Designing a nanobody against an AraC family ligand binding domain

The target was a bacterial AraC family ligand binding domain-containing protein.

Target sequence: MLNEPRFPQGVEVERWKGFIKPHRVGLELKMIAEGLSPFCWSNGPGYRYSPHRHSRTQILYVLEGSITFTLPDSQAEVELRIGDRLLLPANVLHSAVVGSQGVTCLDAER

Starting nanobody, numbered sequentially along the chain: EVQLVESGGGTVQPGGSLRLSCEVSGTNFVINRMGWDRQAPGKQRELVATIFSNGRTDYADSVKGRFAISRDKDKNTVYLEMNNLKPEDTAVYYCDVSYSADEYSPAEESWGQGTQVTVSS

A model of the two together, with the target as the first chain:
């Protein structure tokens, strides 16, 4: 059984455990079943998102590629790969860098 | 980018009512969430009410039962009906929005310039 690492500042990561990689409709339905209203975004390799914070908790799934979040206040790094779920609490400062294959994410506020 | 224009603030006596509105305009955007924050003098900004694109609403405990948030889907306008107003509701009220420029853009947040609500005898 994999132990999920504990991330600081209330950040949670749930790794994908399926044998088959997820597809968009399946992840959207999963998020809708959680009560979320998902939207999709993507970017190319190496794209950098400047440090910022959101006023609401964010739930994010990686559909394609990868993205690494950095939490400057704790200096933690959180890499997300296909199927991984991030819970990012309200007001947590973060930046991100898109992986070498780009990234496509499904994202929602809780 | 979007522009937010709040209106409907003013001065009322305790127990009174006000209706705030906020129109969101701009080009090529999709609204993910609309809401209201407030900031009283010397206090930190706090969330008041939120309406999500799926229709779910959330309220701060201090306003639950007294305030109602709603949205006009056709005009990208959000409203806050404030009833049974109390002196502690005195604050600048800010409209807030979470939006995406297109399906390839992550959400961004924006706030209006605020509208003053004053509850005093």
């Amino acid at each position: 059984m994999l132990n999920e690492p504990r991330f600081p500042q209330g950040v949670e990561v749930e790794r994908w455990k399926g044998f088959i990689k997820p597809h968009r409709v399946g992840l959207e339905l999963k998020m809708i079943a959680e009560g979320l209203s998902p939207f999709c975004w993507s970017n190319g390799p190496g794209y950098r998102y400047s440090p910022h914070r959101h006023s609401r908790t964010q739930i994010l799934y990686v559909l394609e590629g990868s993205i690494t979040f950095t939490l400057p206040d704790s200096q933690a790094e959180v890499e997300l790969r296909i199927g991984d779920r991030l819970l990012l609490p309200a007001n947590v400062l973060h930046s991100a860098v898109v992986g070498s294959q780009g990234v496509t994410c499904l994202d929602a506020e809780r | 980018e979007v522009q937010l224009v709040e209106s409907g603030g003013g001065t009322v006596q305790p127990g009174g009512s006000l209706r705030l509105s906020c129109e969101v305009s701009g080009t090529n955007f999709v609204i993910n969430r609309m809401g209201w924050d407030r900031q009283a003098p010397g206090k930190q900004r706090e969330l008041v009410a939120t309406i999500f694109s799926n229709g779910r609403t959330d309220y701060a405990d201090s306003v639950k039962g007294r305030f109602a948030i709603s949205r006009d889907k056709d005009k990208n306008t959000v409203y806050l009906e404030m009833n049974n107003l109390k002196p502690e509701d005195t604050a600048v009220y800010y409209c807030d929005v979470s939006y995406s420029a297109d399906e390839y853009s992550p959400a961004e947040e924006s706030w209006g310039q605020g509208t003053q609500v004053t509850v005093s005898s």

Nothing here rests on a binding measurement; every structure and every effect is a prediction.

The first trial put histidine in place of the binder's Glu109, in CDR3, and predicted affinity fell. The glutamate had rested against the target's His54 and Ser55, hydrogen bonding to Ser55, backbone included, despite the like charge of the target's own Glu109 nearby. With histidine, the model could not place the nanobody reliably. A carboxylate is a good hydrogen bond acceptor, and those bonds probably mattered more than the repulsion. The starting design remained the incumbent, the best so far.

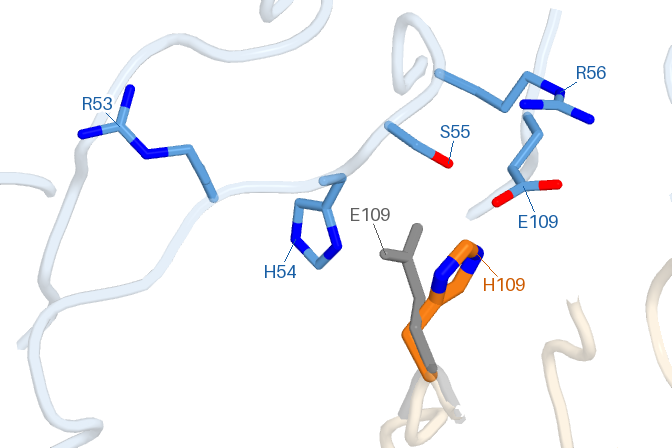
Histidine in place of binder Glu109, overlaid on the earlier pose near target His54, Ser55 and Glu109, with the old side chain gray, the new one orange and target residues blue. Here and below, any dashes link polar atoms that lie close in one sampled model; a bond that most other predictions lack is treated as absent in the text.

Next came leucine in place of Arg33, in CDR1, which made the nanobody far less likely to bind, by the model. The arginine had formed a salt bridge with the target's Glu109 and lain against both that residue and the target's Arg56. Leucine removed a clash of positive charges, but it could not form the bridge, and no dependable pose emerged.

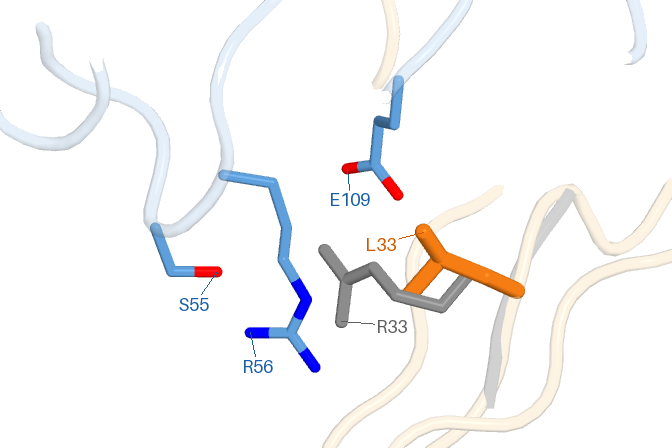
Leucine in place of binder Arg33, overlaid on the earlier pose near target Ser55, Arg56 and Glu109.

With arginine in place of Glu103, in CDR3, predicted affinity held steady. The glutamate had only grazed the target's Cys40 and Trp41, while the arginine made a backbone-to-backbone hydrogen bond with the target's Ser42. Such a bond needs no particular side chain, which may be why reversing the charge mattered so little. The mutation was not kept.

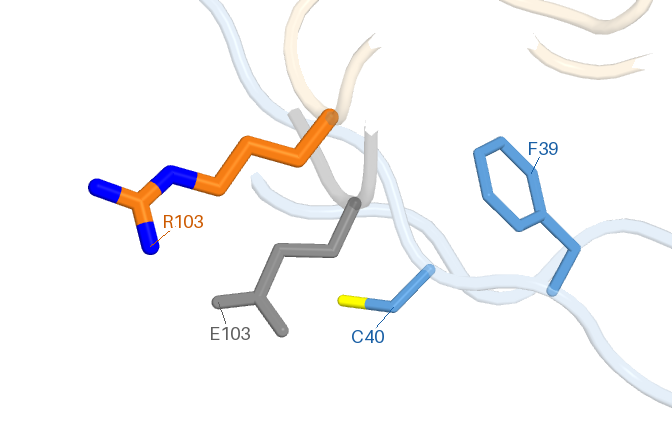
Arginine in place of binder Glu103, with target Phe39 and Cys40.

Glutamine in place of Arg33 sent predicted affinity down sharply and left the pose uncertain. Glutamine is polar and can donate hydrogen bonds, but it is shorter than arginine and neutral. Together with the leucine result, this suggested that the position needed a long, positive side chain to pair with the target's Glu109.

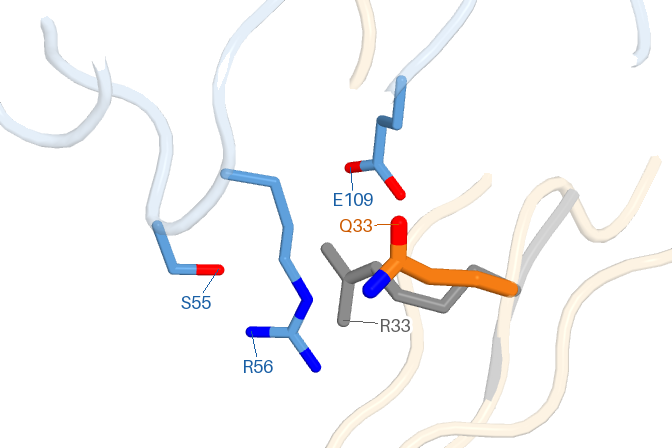
Glutamine in place of binder Arg33, overlaid on the earlier pose near target Ser55, Arg56 and Glu109.

The following trial placed proline in place of Phe52, in CDR2, and the design became much less likely to bind, by the model. The aromatic ring had leaned on the target's Arg110, and without it no convincing complex formed. Proline offers little surface to an arginine and also constrains the backbone, so either lost packing or a distorted loop could have been responsible.

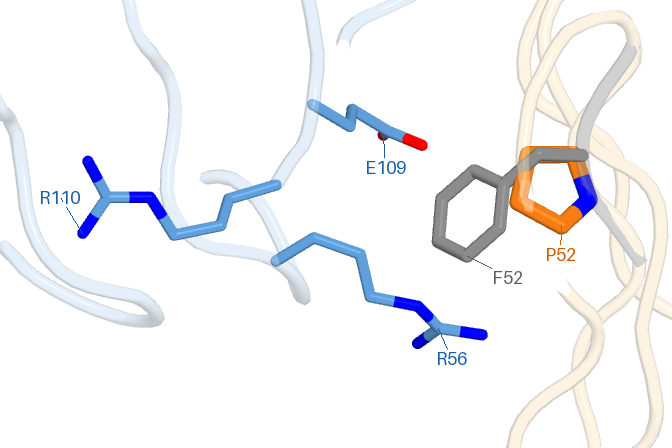
Proline in place of binder Phe52, overlaid on the earlier pose near target Arg56, Glu109 and Arg110.

Glutamate in place of the binder's Arg56, also in CDR2, brought a large fall in predicted affinity. The arginine had made only light contact with the target's Gly35 and Glu109, yet the variant had no trustworthy pose. Charge acts beyond touching distance, and setting an acid near the target's Glu109 plausibly turned attraction into repulsion.

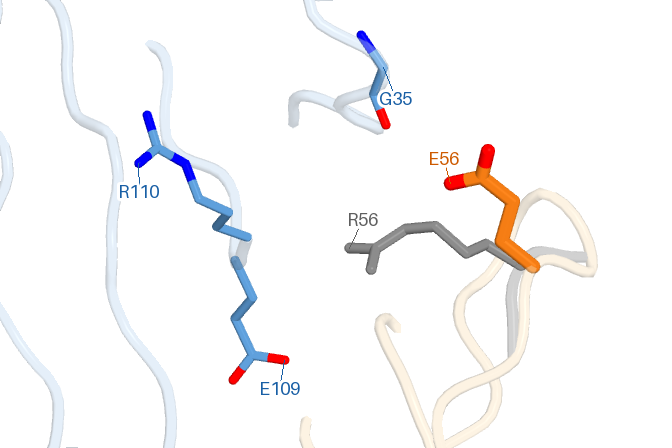
Glutamate in place of binder Arg56, overlaid on the earlier pose near target Gly35, Glu109 and Arg110.

When tryptophan stood in place of Asn54, in CDR2, predicted affinity dropped steeply. The asparagine had sat against the target's Ser37, and with tryptophan the model lost confidence in the arrangement. A compact polar side chain suits a serine neighbour, whereas the indole may have been too bulky for this loop of the target.

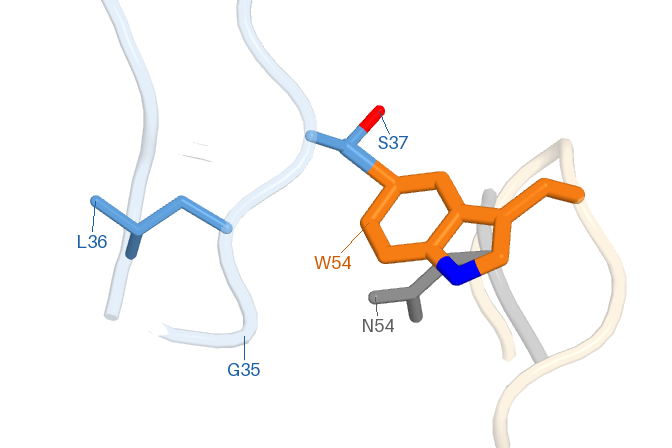
Tryptophan in place of binder Asn54, with target Gly35, Leu36 and Ser37.

One position earlier, isoleucine in place of Ser53 raised predicted affinity. The serine had hydrogen bonded to the target's Ser37, which the isoleucine merely brushed. Elsewhere, the binder's Arg33 stopped packing closely against the target's Glu109. These losses did not explain the gain, though they suggested that the serine's hydrogen bond was dispensable. The variant became the incumbent.

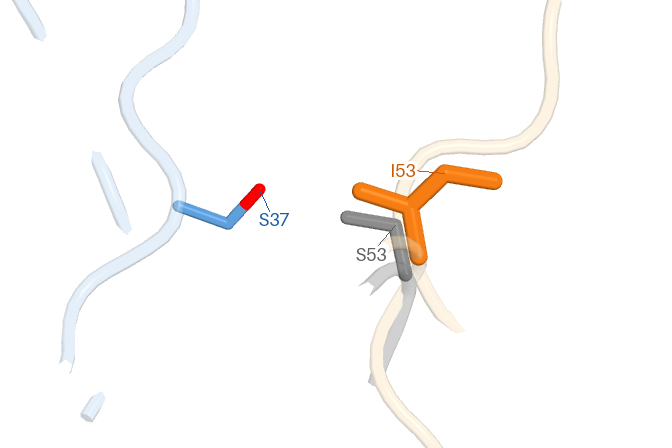
Isoleucine in place of binder Ser53, with target Ser37.

On that background, alanine in place of Ser98, in CDR3, made the design more likely to bind, by the model. Both residues made only glancing contact with the target's Glu109, so the contacts offered no clear reason. Perhaps the hydroxyl had lacked a good partner, and a plain methyl group was easier to bury. The new incumbent carried both Ile53 and Ala98.

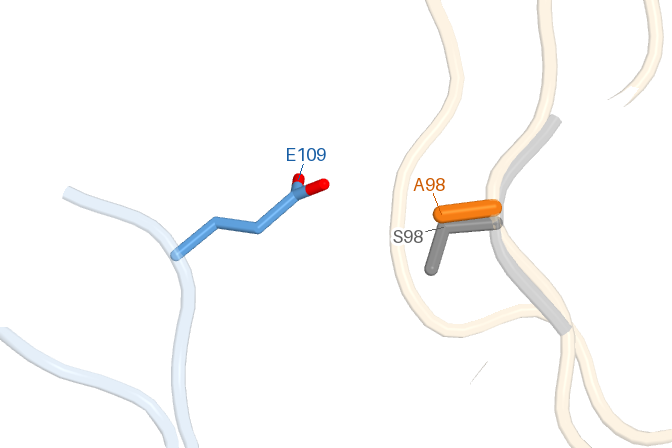
Alanine in place of binder Ser98, with target Glu109.

Aspartate in place of Ser105, further along CDR3, lowered predicted affinity greatly. The serine had skimmed the target's Phe39, Trp41 and Tyr49, and the aspartate variant could not be docked with any certainty. A carboxylate is costly to strip of water, and this aromatic patch probably gave it little in return.

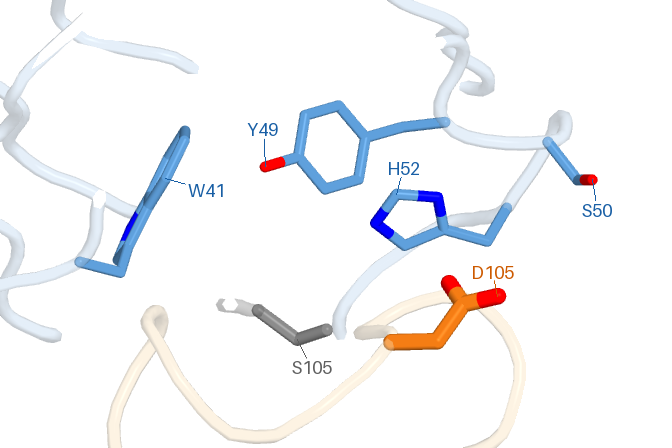
Aspartate in place of binder Ser105, overlaid on the earlier pose near target Trp41, Tyr49, Ser50 and His52.

With valine in place of the binder's Gly35, at the end of CDR1, the nanobody was far less likely to bind, by the model. The glycine had lain just within reach of the target's Arg56, and valine left the binding mode unresolved. The absence of a side chain may have been what mattered, since a branched one could crowd that arginine or the nanobody's own neighbouring residues.

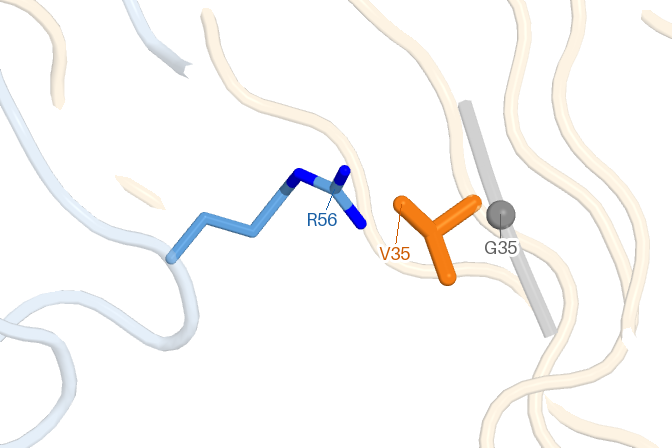
Valine in place of binder Gly35, with target Arg56.

Then came aspartate in place of Ser100, in CDR3, and predicted affinity fell a long way. The serine had been in slight contact with the target's Phe39, and the variant found no reliable position on the target. As at position 105, the likely trouble was a negative charge beside an aromatic ring.

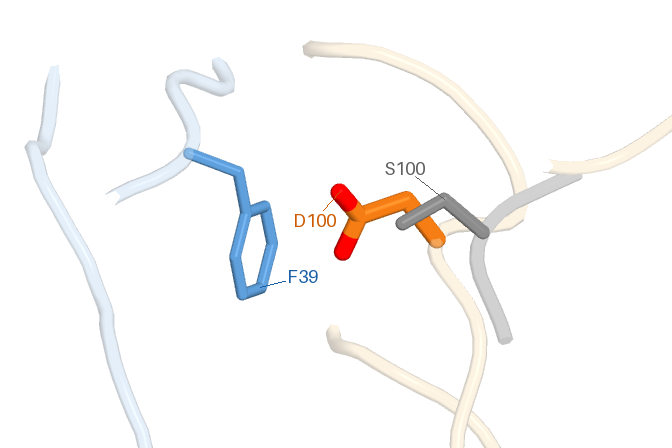
Aspartate in place of binder Ser100, overlaid on the earlier pose near target Phe39.

Threonine in place of Asn32, in CDR1, left predicted affinity about the same. In the incumbent, the asparagine only grazed the target's Phe39, and threonine made no lasting contact at all. Meanwhile, the binder's Arg33 gained a hydrogen bond to the target's Ser55, and the binder's Asn54 gained one to the backbone of the target's Gly35. These may have offset a small loss, but the incumbent stayed.

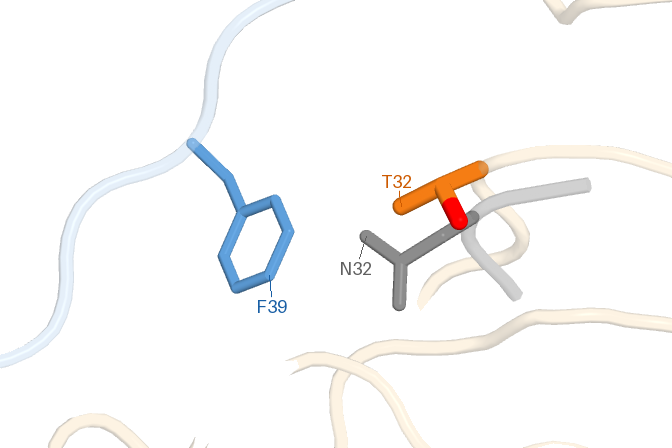
Threonine in place of binder Asn32, with target Phe39.

Valine in place of Ser105 made the design less likely to bind, by the model. It kept faint contact with the target's Phe39 and Trp41 but lost touch with Tyr49. Elsewhere, the binder's Asp37 gained a salt bridge to the target's Arg56, and the binder's Asn54 bonded to the backbone of the target's Gly35, without making up the difference. Since both a charged and a hydrophobic replacement had done worse, serine's small size or its effect on the loop's shape seemed important.

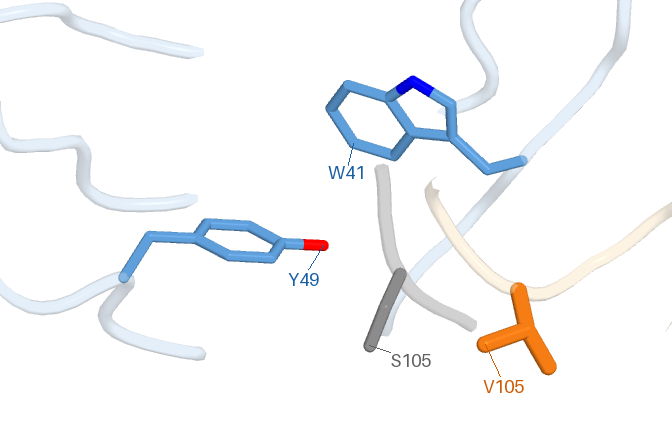
Valine in place of binder Ser105, with target Trp41 and Tyr49.

Aspartate in place of the binder's Glu109 caused a steep decline in predicted affinity. It preserved the charge and shortened the side chain by just one carbon, yet the model no longer settled on a pose. Taken with the histidine result, this suggested that the contacts with the target's His54 and Ser55 required both a carboxylate and glutamate's reach.

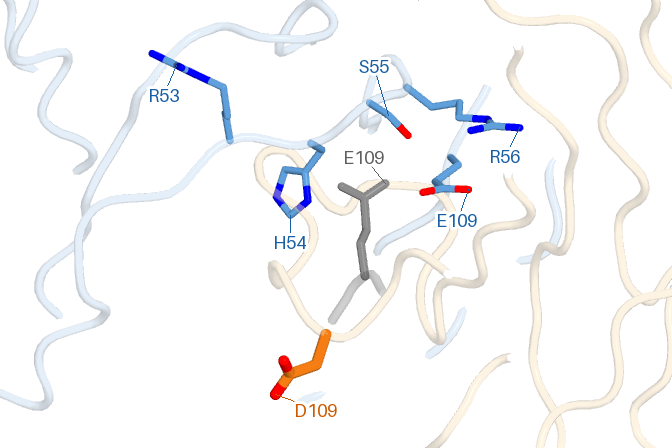
Aspartate in place of binder Glu109, overlaid on the earlier pose near target His54, Ser55 and Glu109.

With arginine in place of Asn32, predicted affinity rose. The arginine lay firmly against the target's Phe39, which asparagine had hardly reached and threonine had missed. Its long chain and flat, positive tip suit an aromatic ring, a plausible source of the gain. CDR3 also shifted: the binder's Tyr104 took over from Glu103 in the backbone hydrogen bond with the target's Ser42, and gave up backbone bonds to the target's Asn43 and Tyr49. This design became the incumbent.

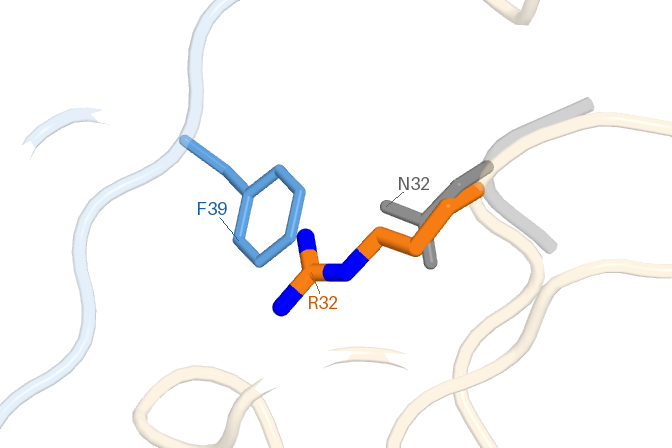
Arginine in place of binder Asn32, with target Phe39.

Glycine in place of Thr50, in CDR2, made no real difference to predicted affinity. The threonine had packed against the target's Arg56 and hydrogen bonded to it, whereas glycine scarcely met it. That arginine also changed salt bridge partners, from the binder's Asp96 to the binder's Asp58, which may have cushioned the loss. Thr50 was retained.

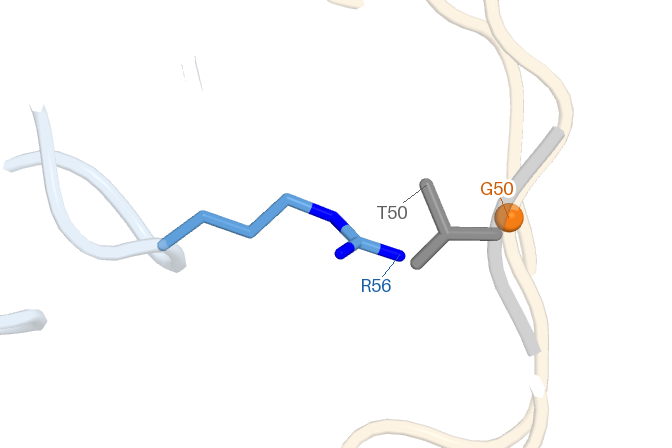
Glycine in place of binder Thr50, with target Arg56.

Serine in place of Ile53, a return to the starting residue, left the design about as likely to bind, by the model. The isoleucine by now had no persistent target contact, and serine restored the hydrogen bond to the target's Ser37. Isoleucine's earlier advantage therefore did not show once Ala98 and Arg32 were present, and the contacts did not reveal why. The incumbent kept Ile53.

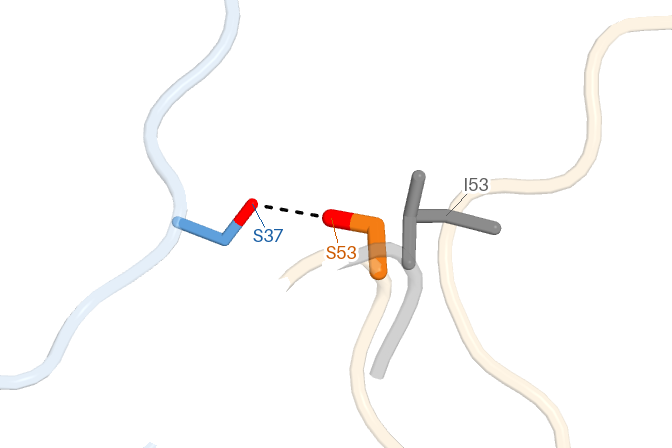
Serine in place of binder Ile53, with target Ser37.

The best design overall carried arginine in place of Asn32, isoleucine in place of Ser53 and alanine in place of Ser98. It was far more likely to bind than the starting nanobody, by the model, and its interface was predicted with confidence.

Final sequence: EVQLVESGGGTVQPGGSLRLSCEVSGTNFVIRRMGWDRQAPGKQRELVATIFINGRTDYADSVKGRFAISRDKDKNTVYLEMNNLKPEDTAVYYCDVAYSADEYSPAEESWGQGTQVTVSS

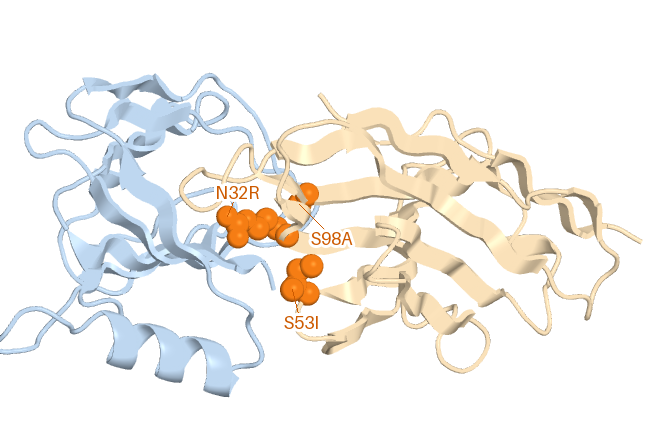
The whole final complex, with the target pale blue, the binder pale orange and the side chains that differ from the start shown as orange spheres.

So what did this target want? Around its Glu109, the predictions favored a binder with arginines at 33 and 56, the first forming the salt bridge and the second, in the final design, bonding to the backbone of the target's Gly35. They favored phenylalanine at binder position 52, which ended up against the target's Glu109, and a full-length glutamate at binder position 109 to reach the target's His54 and Ser55. The target's Arg56 was held by the binder's Leu47, Thr50 and Asp96, although the threonine was replaceable.

On the aromatic patch, the modelled interface set the binder's Arg32 against the target's Phe39 and the binder's Pro106 against the target's Trp41 and Tyr49. The predictions favored small residues at several other binder positions: glycine at 35, asparagine at 54, alanine at 98 and serine at 100 and 105. Positions 53 and 103 were more forgiving. The changes to avoid, by the model, were acids at binder positions 56, 100 and 105, added bulk at 35, 54 and 105, proline at 52, and giving up the charge or reach of the binder's Arg33 or Glu109.